# Mutating a nanobody against a clostridial acyl carrier protein

The nanobody covers a patch of helices and loops on an acyl carrier protein from Clostridia, where acidic side chains lie among leucines and valines. Nothing here is measured in an experiment: all structures and binding effects are computational predictions.

Target sequence: MIFEEVRAQIAEVLAVNADEIKMNTRPIEDLNADSLDVVELSVAFERRYGLKLPEDELIDLDTVRDIVNYIERRLAAERAAVLKEMP

Starting nanobody sequence: QVQLQESGGGLVQAGGSLRLSCKASGITSSIRRITWYRQAPGKERELVALISRNGFILTVDSVKGRFTISRDNVQNTVYLEMNNLKPEDTAVYYCNAYVRSTGEDYWGQGTQVTVSS

Structure prediction before any mutation:
Amino acid sequence: MIFEEVRAQIAEVLAVNADEIKMNTRPIEDLNADSLDVVELSVAFERRYGLKLPEDELIDLDTVRDIVNYIERRLAAERAAVLKEMP
Amino acid sequence: QVQLQESGGGLVQAGGSLRLSCKASGITSSIRRITWYRQAPGKERELVALISRNGFILTVDSVKGRFTISRDNVQNTVYLEMNNLKPEDTAVYYCNAYVRSTGEDYWGQGTQVTVSS
């Protein structure tokens, strides 16, 4: 599940217990993430999902739910692009 | 609750090398990342390199290929290996520890690096 994976990455990068992280958790406001943490998260998500996830797009996302929805949308777009290339 | 002590600075000729050390003590398990900054006279402090708890490394372009950051978890020490030093690298170098539980930065006293031409 994307939520479980995102939660695990946030917990690891921010050094918090994964149980503290819910869909409505806000990494910057609630977990004290700063711009350098967002850079680290961006790299972690890019490696896990094979996506380009610019730091300046991630920093604009508020909740974990927003992050999950963003990643799901990006993965769906990537799958659609691949299917077009495989007639 | 975290104390940082830098060492390894000094005077070196251009093209030379230095290794800076940042030894952390106190509640070191709470440190999320260690960052090296530098500040030259009359300039703003700037990021040089960082290493996170998970081993993520970021090095700024101006020193990439010349500076390497590394960590020794047994000694709670982060190193900045500086090679091919240039006069523009002259600055006071500071290490910083970011701690999530307090949301605070902890700073060392700084170590002077002077690169003569």
């Amino acid at each position: 599940m994307i939520f479980e994976e995102v939660r695990a990455q946030i917990a690891e990068v921010l050094a918090v217990n994964a149980d503290e992280i819910k869909m409505n958790t806000r990494p910057i406001e609630d977990l004290n993430a700063d711009s350098l943490d967002v850079v680290e998260l961006s790299v972690a998500f890019e490696r896990r999902y094979g996506l380009k996830l610019p730091e300046d797009e991630l920093i604009d996302l508020d909740t974990v739910r927003d992050i999950v929805n963003y990643i799901e949308r990006r993965l769906a777009a990537e799958r659609a692009a691949v299917l077009k290339e495989m007639p | 609750q975290v104390q940082l002590q830098e060492s390894g600075g000094g005077l070196v000729q251009a093209g030379g090398s230095l290794r800076l050390s940042c030894k952390a003590s106190g509640i070191t398990s709470s440190i999320r990342r260690i960052t090296w900054y530098r500040q030259a006279p009359g300039k703003e402090r700037e990021l040089v390199a960082l290493i996170s708890r998970n081993g993520f490394i970021l090095t700024v372009d101006s020193v990439k290929g010349r500076f390497t950051i590394s960590r020794d978890n047994v000694q709670n020490t982060v190193y900045l290996e500086m090679n091919n030093l240039k006069p523009e690298d002259t600055a006071v170098y500071y290490c910083n520890a970011y701690v999530r539980s307090t949301g605070e930065d902890y700073w060392g006293q700084g170590t002077q690096v002077t690169v003569s031409s």

Residues are numbered sequentially along each chain, with no antibody numbering scheme. Each round mutates the running best, which at first is the starting nanobody.

1. R33L and L58M are made together. In the binder's CDR1, Arg33 forms salt bridges with target Asp34 and Asp37 and rests against Leu36, while Leu58 in CDR2 only grazes target Val39. Is predicted binding increased, decreased or unchanged? Greatly decreased. The variant cannot be placed on the target with confidence, so its contacts are unknown. Losing a positive charge beside the aspartates is a plausible cause, but this round cannot separate the two mutations.

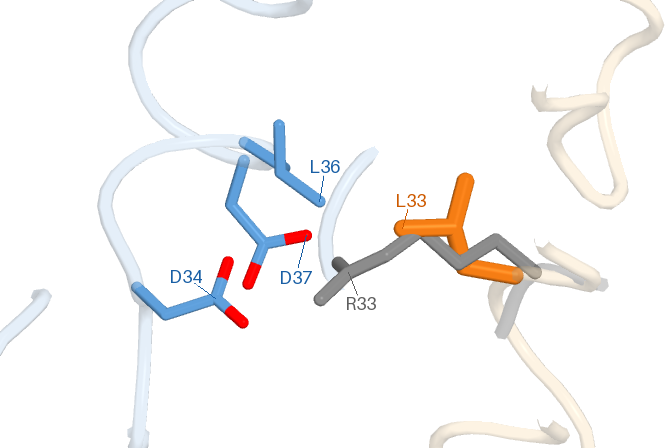
R33L, with the variant laid onto the earlier pose near target Asp34, Leu36 and Asp37; the old side chain is gray, the new one orange and target residues blue. Each close-up shows one of several predicted models, with close polar atoms joined by dashes; the description keeps to bonds found in a majority of the models.

2. S52R and R53I change neighbors in CDR2. Binder Ser52 hydrogen-bonds to target Glu40, and binder Arg53 lies against target Ala15. What happens to binding when both mutations are introduced? It is predicted to fall sharply, and no reliable pose emerges. Arginine may be too long for the space serine occupies, despite the acid nearby, or isoleucine may suit position 53 poorly.

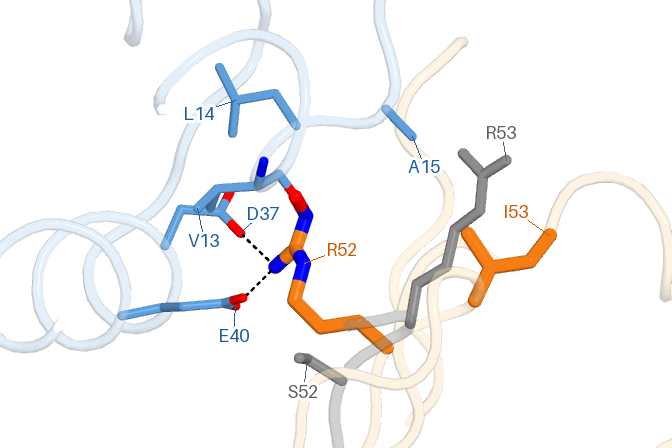
S52R and R53I, shown with target Val13, Leu14, Ala15, Asp37 and Glu40.

3. F56N replaces a CDR2 phenylalanine whose ring lies across Val39, Glu40 and Val43 on a target helix. Is this variant a stronger binder than the running best? No, it is predicted to be far weaker. Its position on the target is uncertain. Asparagine is small and polar, and probably cannot cover the exposed valines as a broad, nonpolar ring does.

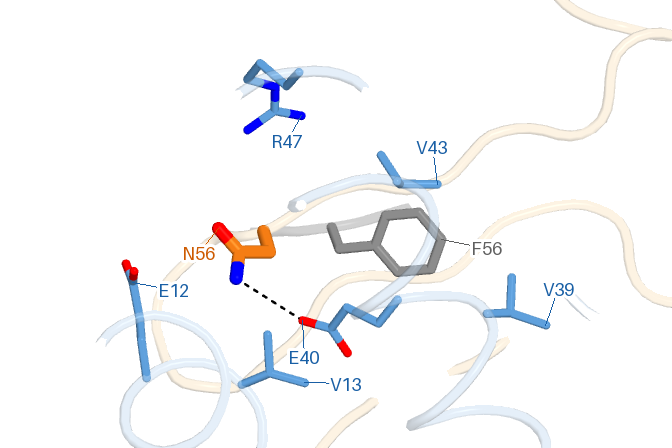
F56N, with target residues including Val39, Glu40 and Val43.

4. F56Q replaces the same ring over target Val39, Glu40 and Val43, while L58Y replaces the binder leucine that brushes Val39. Does the pair help or hurt? Neither: predicted binding is about the same, and the pair is not kept. The pose shifts. Binder Gln56 hydrogen-bonds to the backbone of target Glu40 and Ala44 and contacts Val43 and Ala44, while binder Tyr58 covers target Val39 and Val43. Elsewhere, binder Arg32 gains a hydrogen bond to the backbone of target Val13 but stops packing against Leu14 and Asp37. Binder Arg100 gains a salt bridge to target Asp37, and binder Ser52 loses its bond to target Glu40. The tyrosine may take over the lost ring's job on the valines, although so much rearrangement leaves this uncertain.

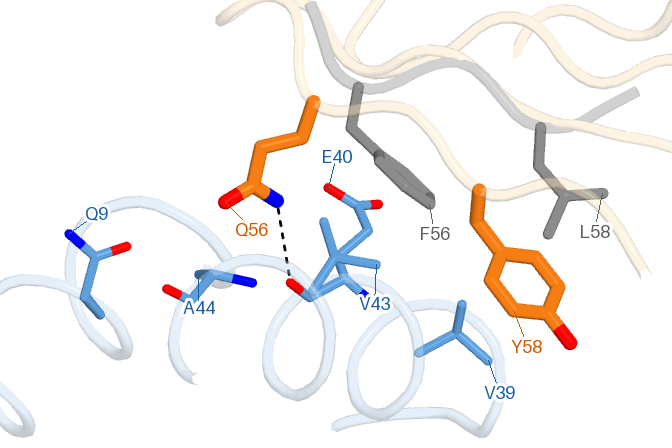
F56Q and L58Y, shown with target Gln9, Val39, Glu40, Val43 and Ala44.

5. L50H alters a CDR2 leucine that sits against target Leu36. Does it do anything to binding at all? Yes, it is predicted to weaken it. No dependable pose is available to inspect. Leucine against leucine is a natural hydrophobic match, and histidine's more polar, rigid ring probably fits that contact less well.

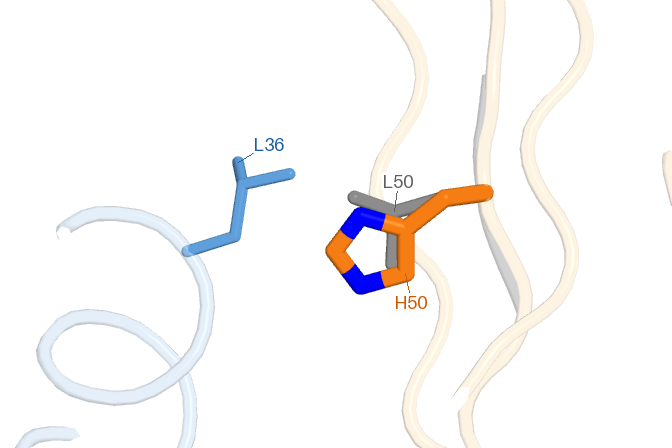
L50H, shown with target Leu36.

6. F56L puts leucine in place of the binder ring that covers target Val39, Glu40 and Val43. Does the variant gain or lose affinity compared with the running best? It loses predicted affinity, and its pose is unresolved. The loss is smaller than with asparagine, which suggests that nonpolar character does part of the work here and that the ring's size or flatness does the rest.

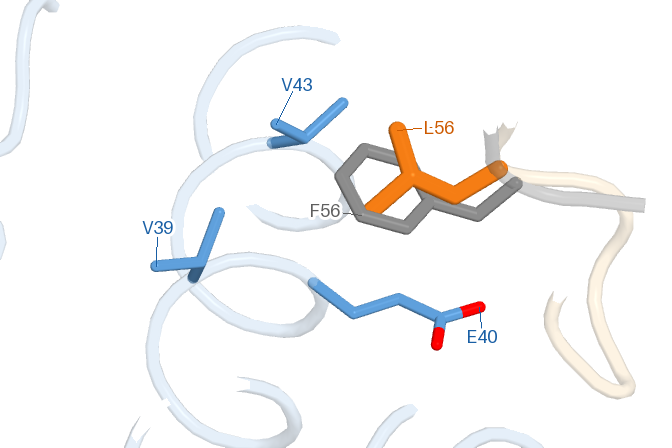
F56L, shown with target Val39, Glu40 and Val43.

7. N54T changes a CDR2 asparagine that touches target Glu12 and hydrogen-bonds to its backbone. Would you class predicted binding as increased, decreased or unchanged? Increased, so N54T joins the running best. Binder Thr54 still touches target Glu12 but now hydrogen-bonds to Glu40, while binder Arg32 loses its packing against target Asp37. Threonine's short side chain seems to place a hydroxyl within reach of the glutamate without crowding the site.

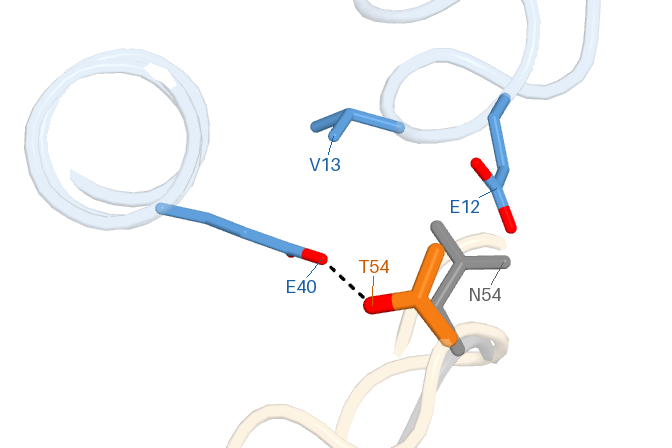
N54T, shown with target Glu12, Val13 and Glu40.

8. Y98K lies in CDR3, where the tyrosine hydrogen-bonds to the backbone of target Asn32 and leans on Asp34. What happens to binding if lysine goes in? It is predicted to rise greatly, and Y98K is carried forward with N54T. Binder Lys98 stays against target Asp34 and forms a salt bridge with it. The tyrosine's backbone bond is gone, as is a contact between binder Leu47 and target Leu36. Pairing opposite charges at this acidic loop apparently outweighs those losses.

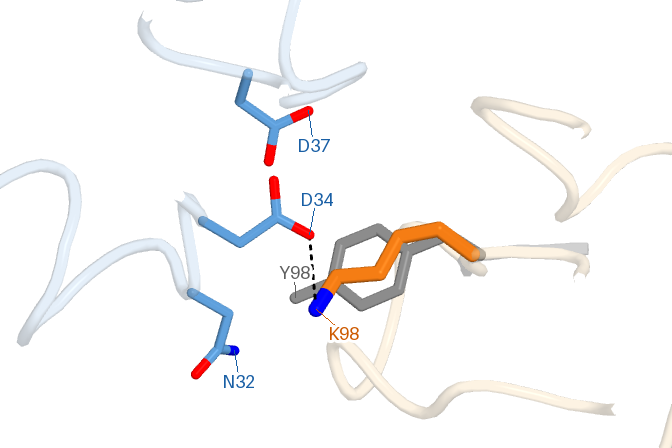
Y98K, shown with target Asn32, Asp34 and Asp37.

9. T54W replaces the binder threonine that touches target Glu12 and hydrogen-bonds to Glu40. Does this variant bind more strongly than the running best? No, its computed binding is much weaker. Binder Trp54 contacts target Glu12, Val13 and Glu40 and still hydrogen-bonds to Glu40, so the contacts alone do not explain the drop. One possibility is that the bulky ring fits awkwardly or screens the glutamates from water.

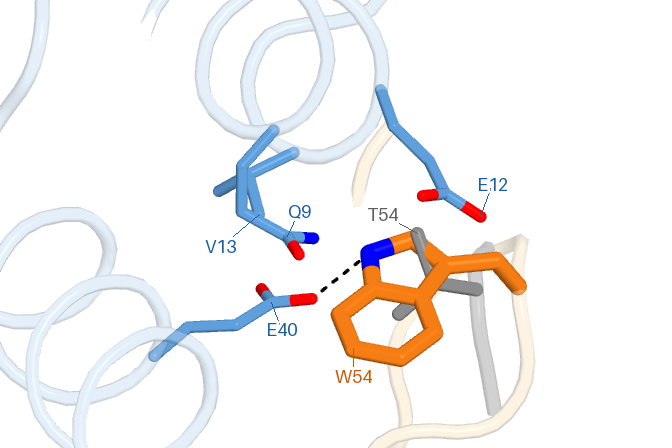
T54W, shown with target Gln9, Glu12, Val13 and Glu40.

10. T54R starts from the same binder threonine, resting on target Glu12 and bonded to Glu40. Does arginine help or hurt? It hurts predicted binding. Binder Arg54 forms a salt bridge with target Glu40, hydrogen-bonds to Gln9 and lies against Glu12, Val13 and Glu40. These contacts look favorable and do not account for the result. Taken with tryptophan, it suggests that a compact side chain matters more here than complementary charge.

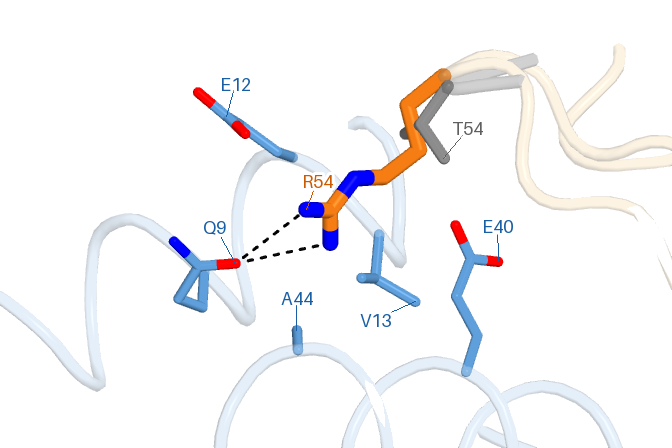
T54R, shown with target Gln9, Glu12, Val13, Glu40 and Ala44.

11. R32F changes a CDR1 arginine that forms a salt bridge with target Asp37, rests on Leu14 and hydrogen-bonds to the backbone of target Leu14 and Asn32. Does the mutation affect binding at all? Yes, modelled binding weakens. Binder Phe32 settles against target Val13, Leu14 and Ala15, while binder Arg53 loses its contact with Ala15. The nonpolar packing probably fails to repay the lost charge pair and hydrogen bonds.

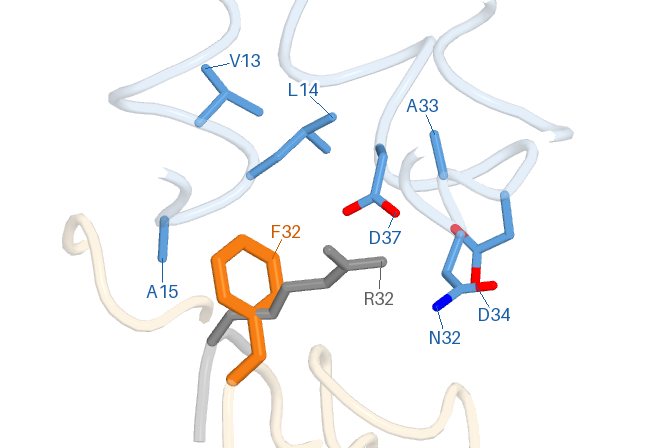
R32F, with target residues including Val13, Leu14, Ala15, Asn32 and Asp37.

12. R33Q replaces the CDR1 arginine that pairs with target Asp34 and Asp37 and lies along Leu36. Is affinity gained or lost relative to the running best? A great deal is predicted to be lost. Binder Gln33 only skims target Leu36 and Asp37. Binder Lys98 picks up a salt bridge with Asp37, but this does not rescue the variant. With no second mutation involved, the result points to arginine's charge and reach, in agreement with round 1.

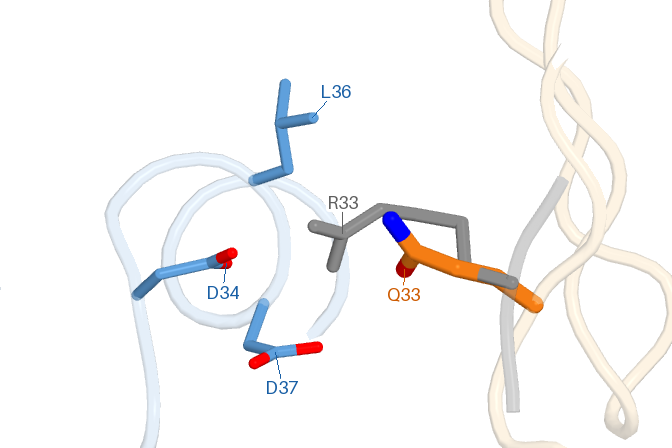
R33Q, shown with target Asp34, Leu36 and Asp37.

13. G103N adds a side chain to a CDR3 glycine that scarcely meets target Asn32. Is binding expected to be increased, decreased or unchanged? Essentially unchanged, so the glycine stays. Binder Asn103 has the same faint contact with target Asn32. The position seems to have room for a side chain, but asparagine finds no firm partner.

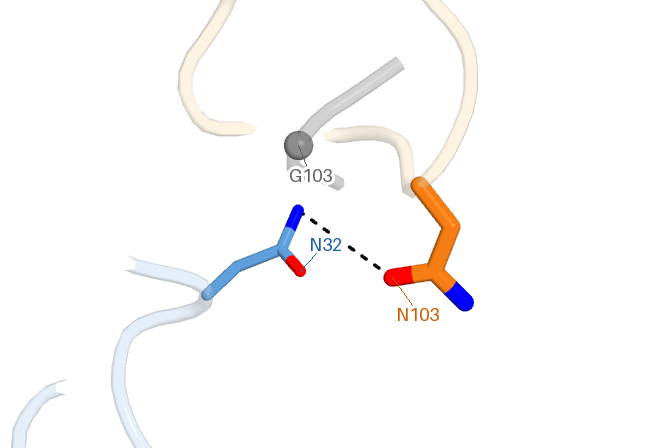
G103N near target Asn32, with the old binder laid onto the new pose.

14. R100F and G103R both fall in CDR3. In the running best, binder Arg100 rests against target Ala15, and binder Gly103 hardly reaches target Asn32. What happens to binding with both in place? It is predicted to increase, and both are kept. Binder Phe100 retains the contact with target Ala15. Binder Arg103 lies against target Asn32 and hydrogen-bonds to it and to the backbone of Glu29. Arginine's reach may supply what asparagine could not, and phenylalanine may suit the nonpolar alanine, but neither mutation is tested alone.

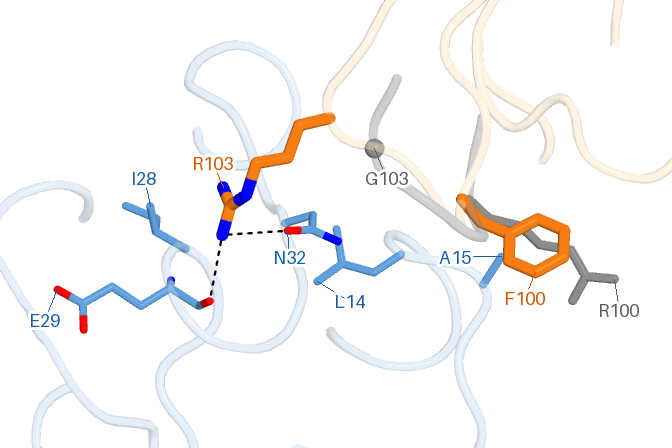
R100F and G103R, shown with target Leu14, Ala15, Ile28, Glu29 and Asn32.

15. S30G trims a CDR1 serine that has no lasting contact with the target. Is the variant a stronger binder than the running best? No, it is predicted to be about equivalent, and it is not kept. Binder Gly30 makes no consistent contact either, so the position probably contributes little to the interface.

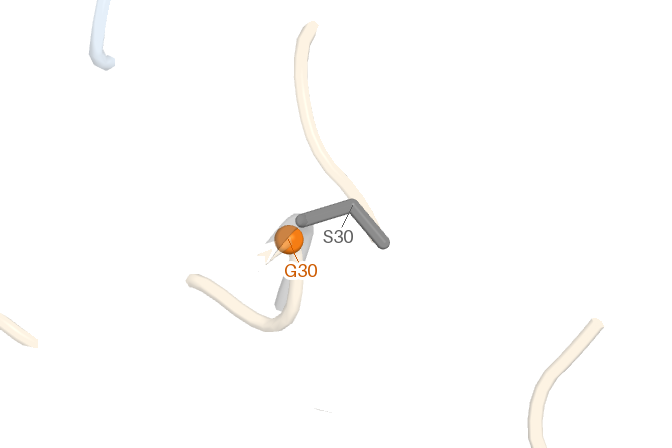
S30G, with no target residue close enough to be drawn.

16. S101Y enlarges a CDR3 serine that has no stable partner on the target. Does it help or hurt? Neither, as predicted binding stays about level, and the serine remains. Binder Tyr101 merely brushes target Asn32, which is probably too little contact to matter.

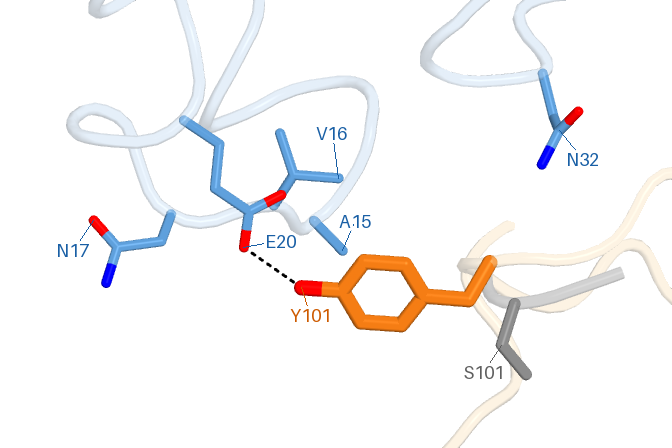
S101Y, shown with target Ala15, Val16, Asn17, Glu20 and Asn32.

The best design overall comes from round 14 and carries N54T, Y98K, R100F and G103R. It is predicted to bind far better than the starting nanobody, with moderate confidence in the modelled interface.

Final sequence: QVQLQESGGGLVQAGGSLRLSCKASGITSSIRRITWYRQAPGKERELVALISRTGFILTVDSVKGRFTISRDNVQNTVYLEMNNLKPEDTAVYYCNAKVFSTREDYWGQGTQVTVSS

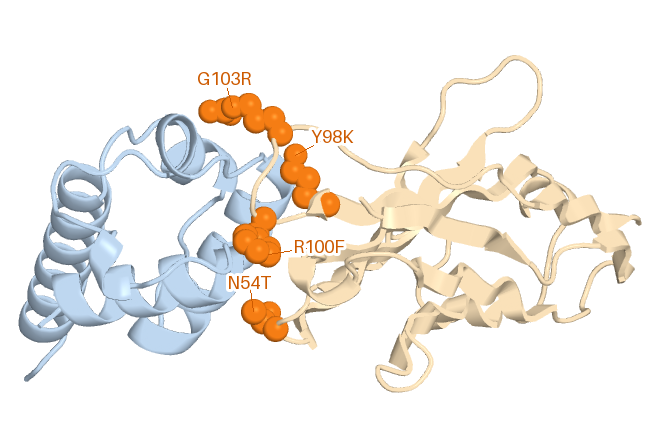
The whole final complex, with the target pale blue, the binder pale orange and the side chains that differ from the start as orange spheres.

The predictions favor a binder that brings positive charge to target Asp34 and Asp37, through arginines at binder positions 32 and 33 and lysine at 98. Beside those charges, they favor nonpolar cover: binder Leu50 on target Leu36, and an aromatic ring over the helix around target Val43. Binder Phe56 supplies that ring, although Gln56 with Tyr58 does about as well. At target Glu40, they favor the small hydroxyl side chains of binder Ser52 and Thr54, though the serine is tested only together with Arg53, which rests on target Ala15. In CDR3, Phe100 and Arg103 are favored as a pair, the first against target Ala15 and the second reaching target Glu29 and Asn32.

The predictions count against neutral replacements for binder Arg32 or Arg33, a polar ring at position 50, large side chains at 54, and removing the ring at 56 without supplying another nearby. The mutations tried at binder positions 30 and 101 make little difference. Added contacts, even salt bridges to this acidic target, appear to help only where the side chain also fits.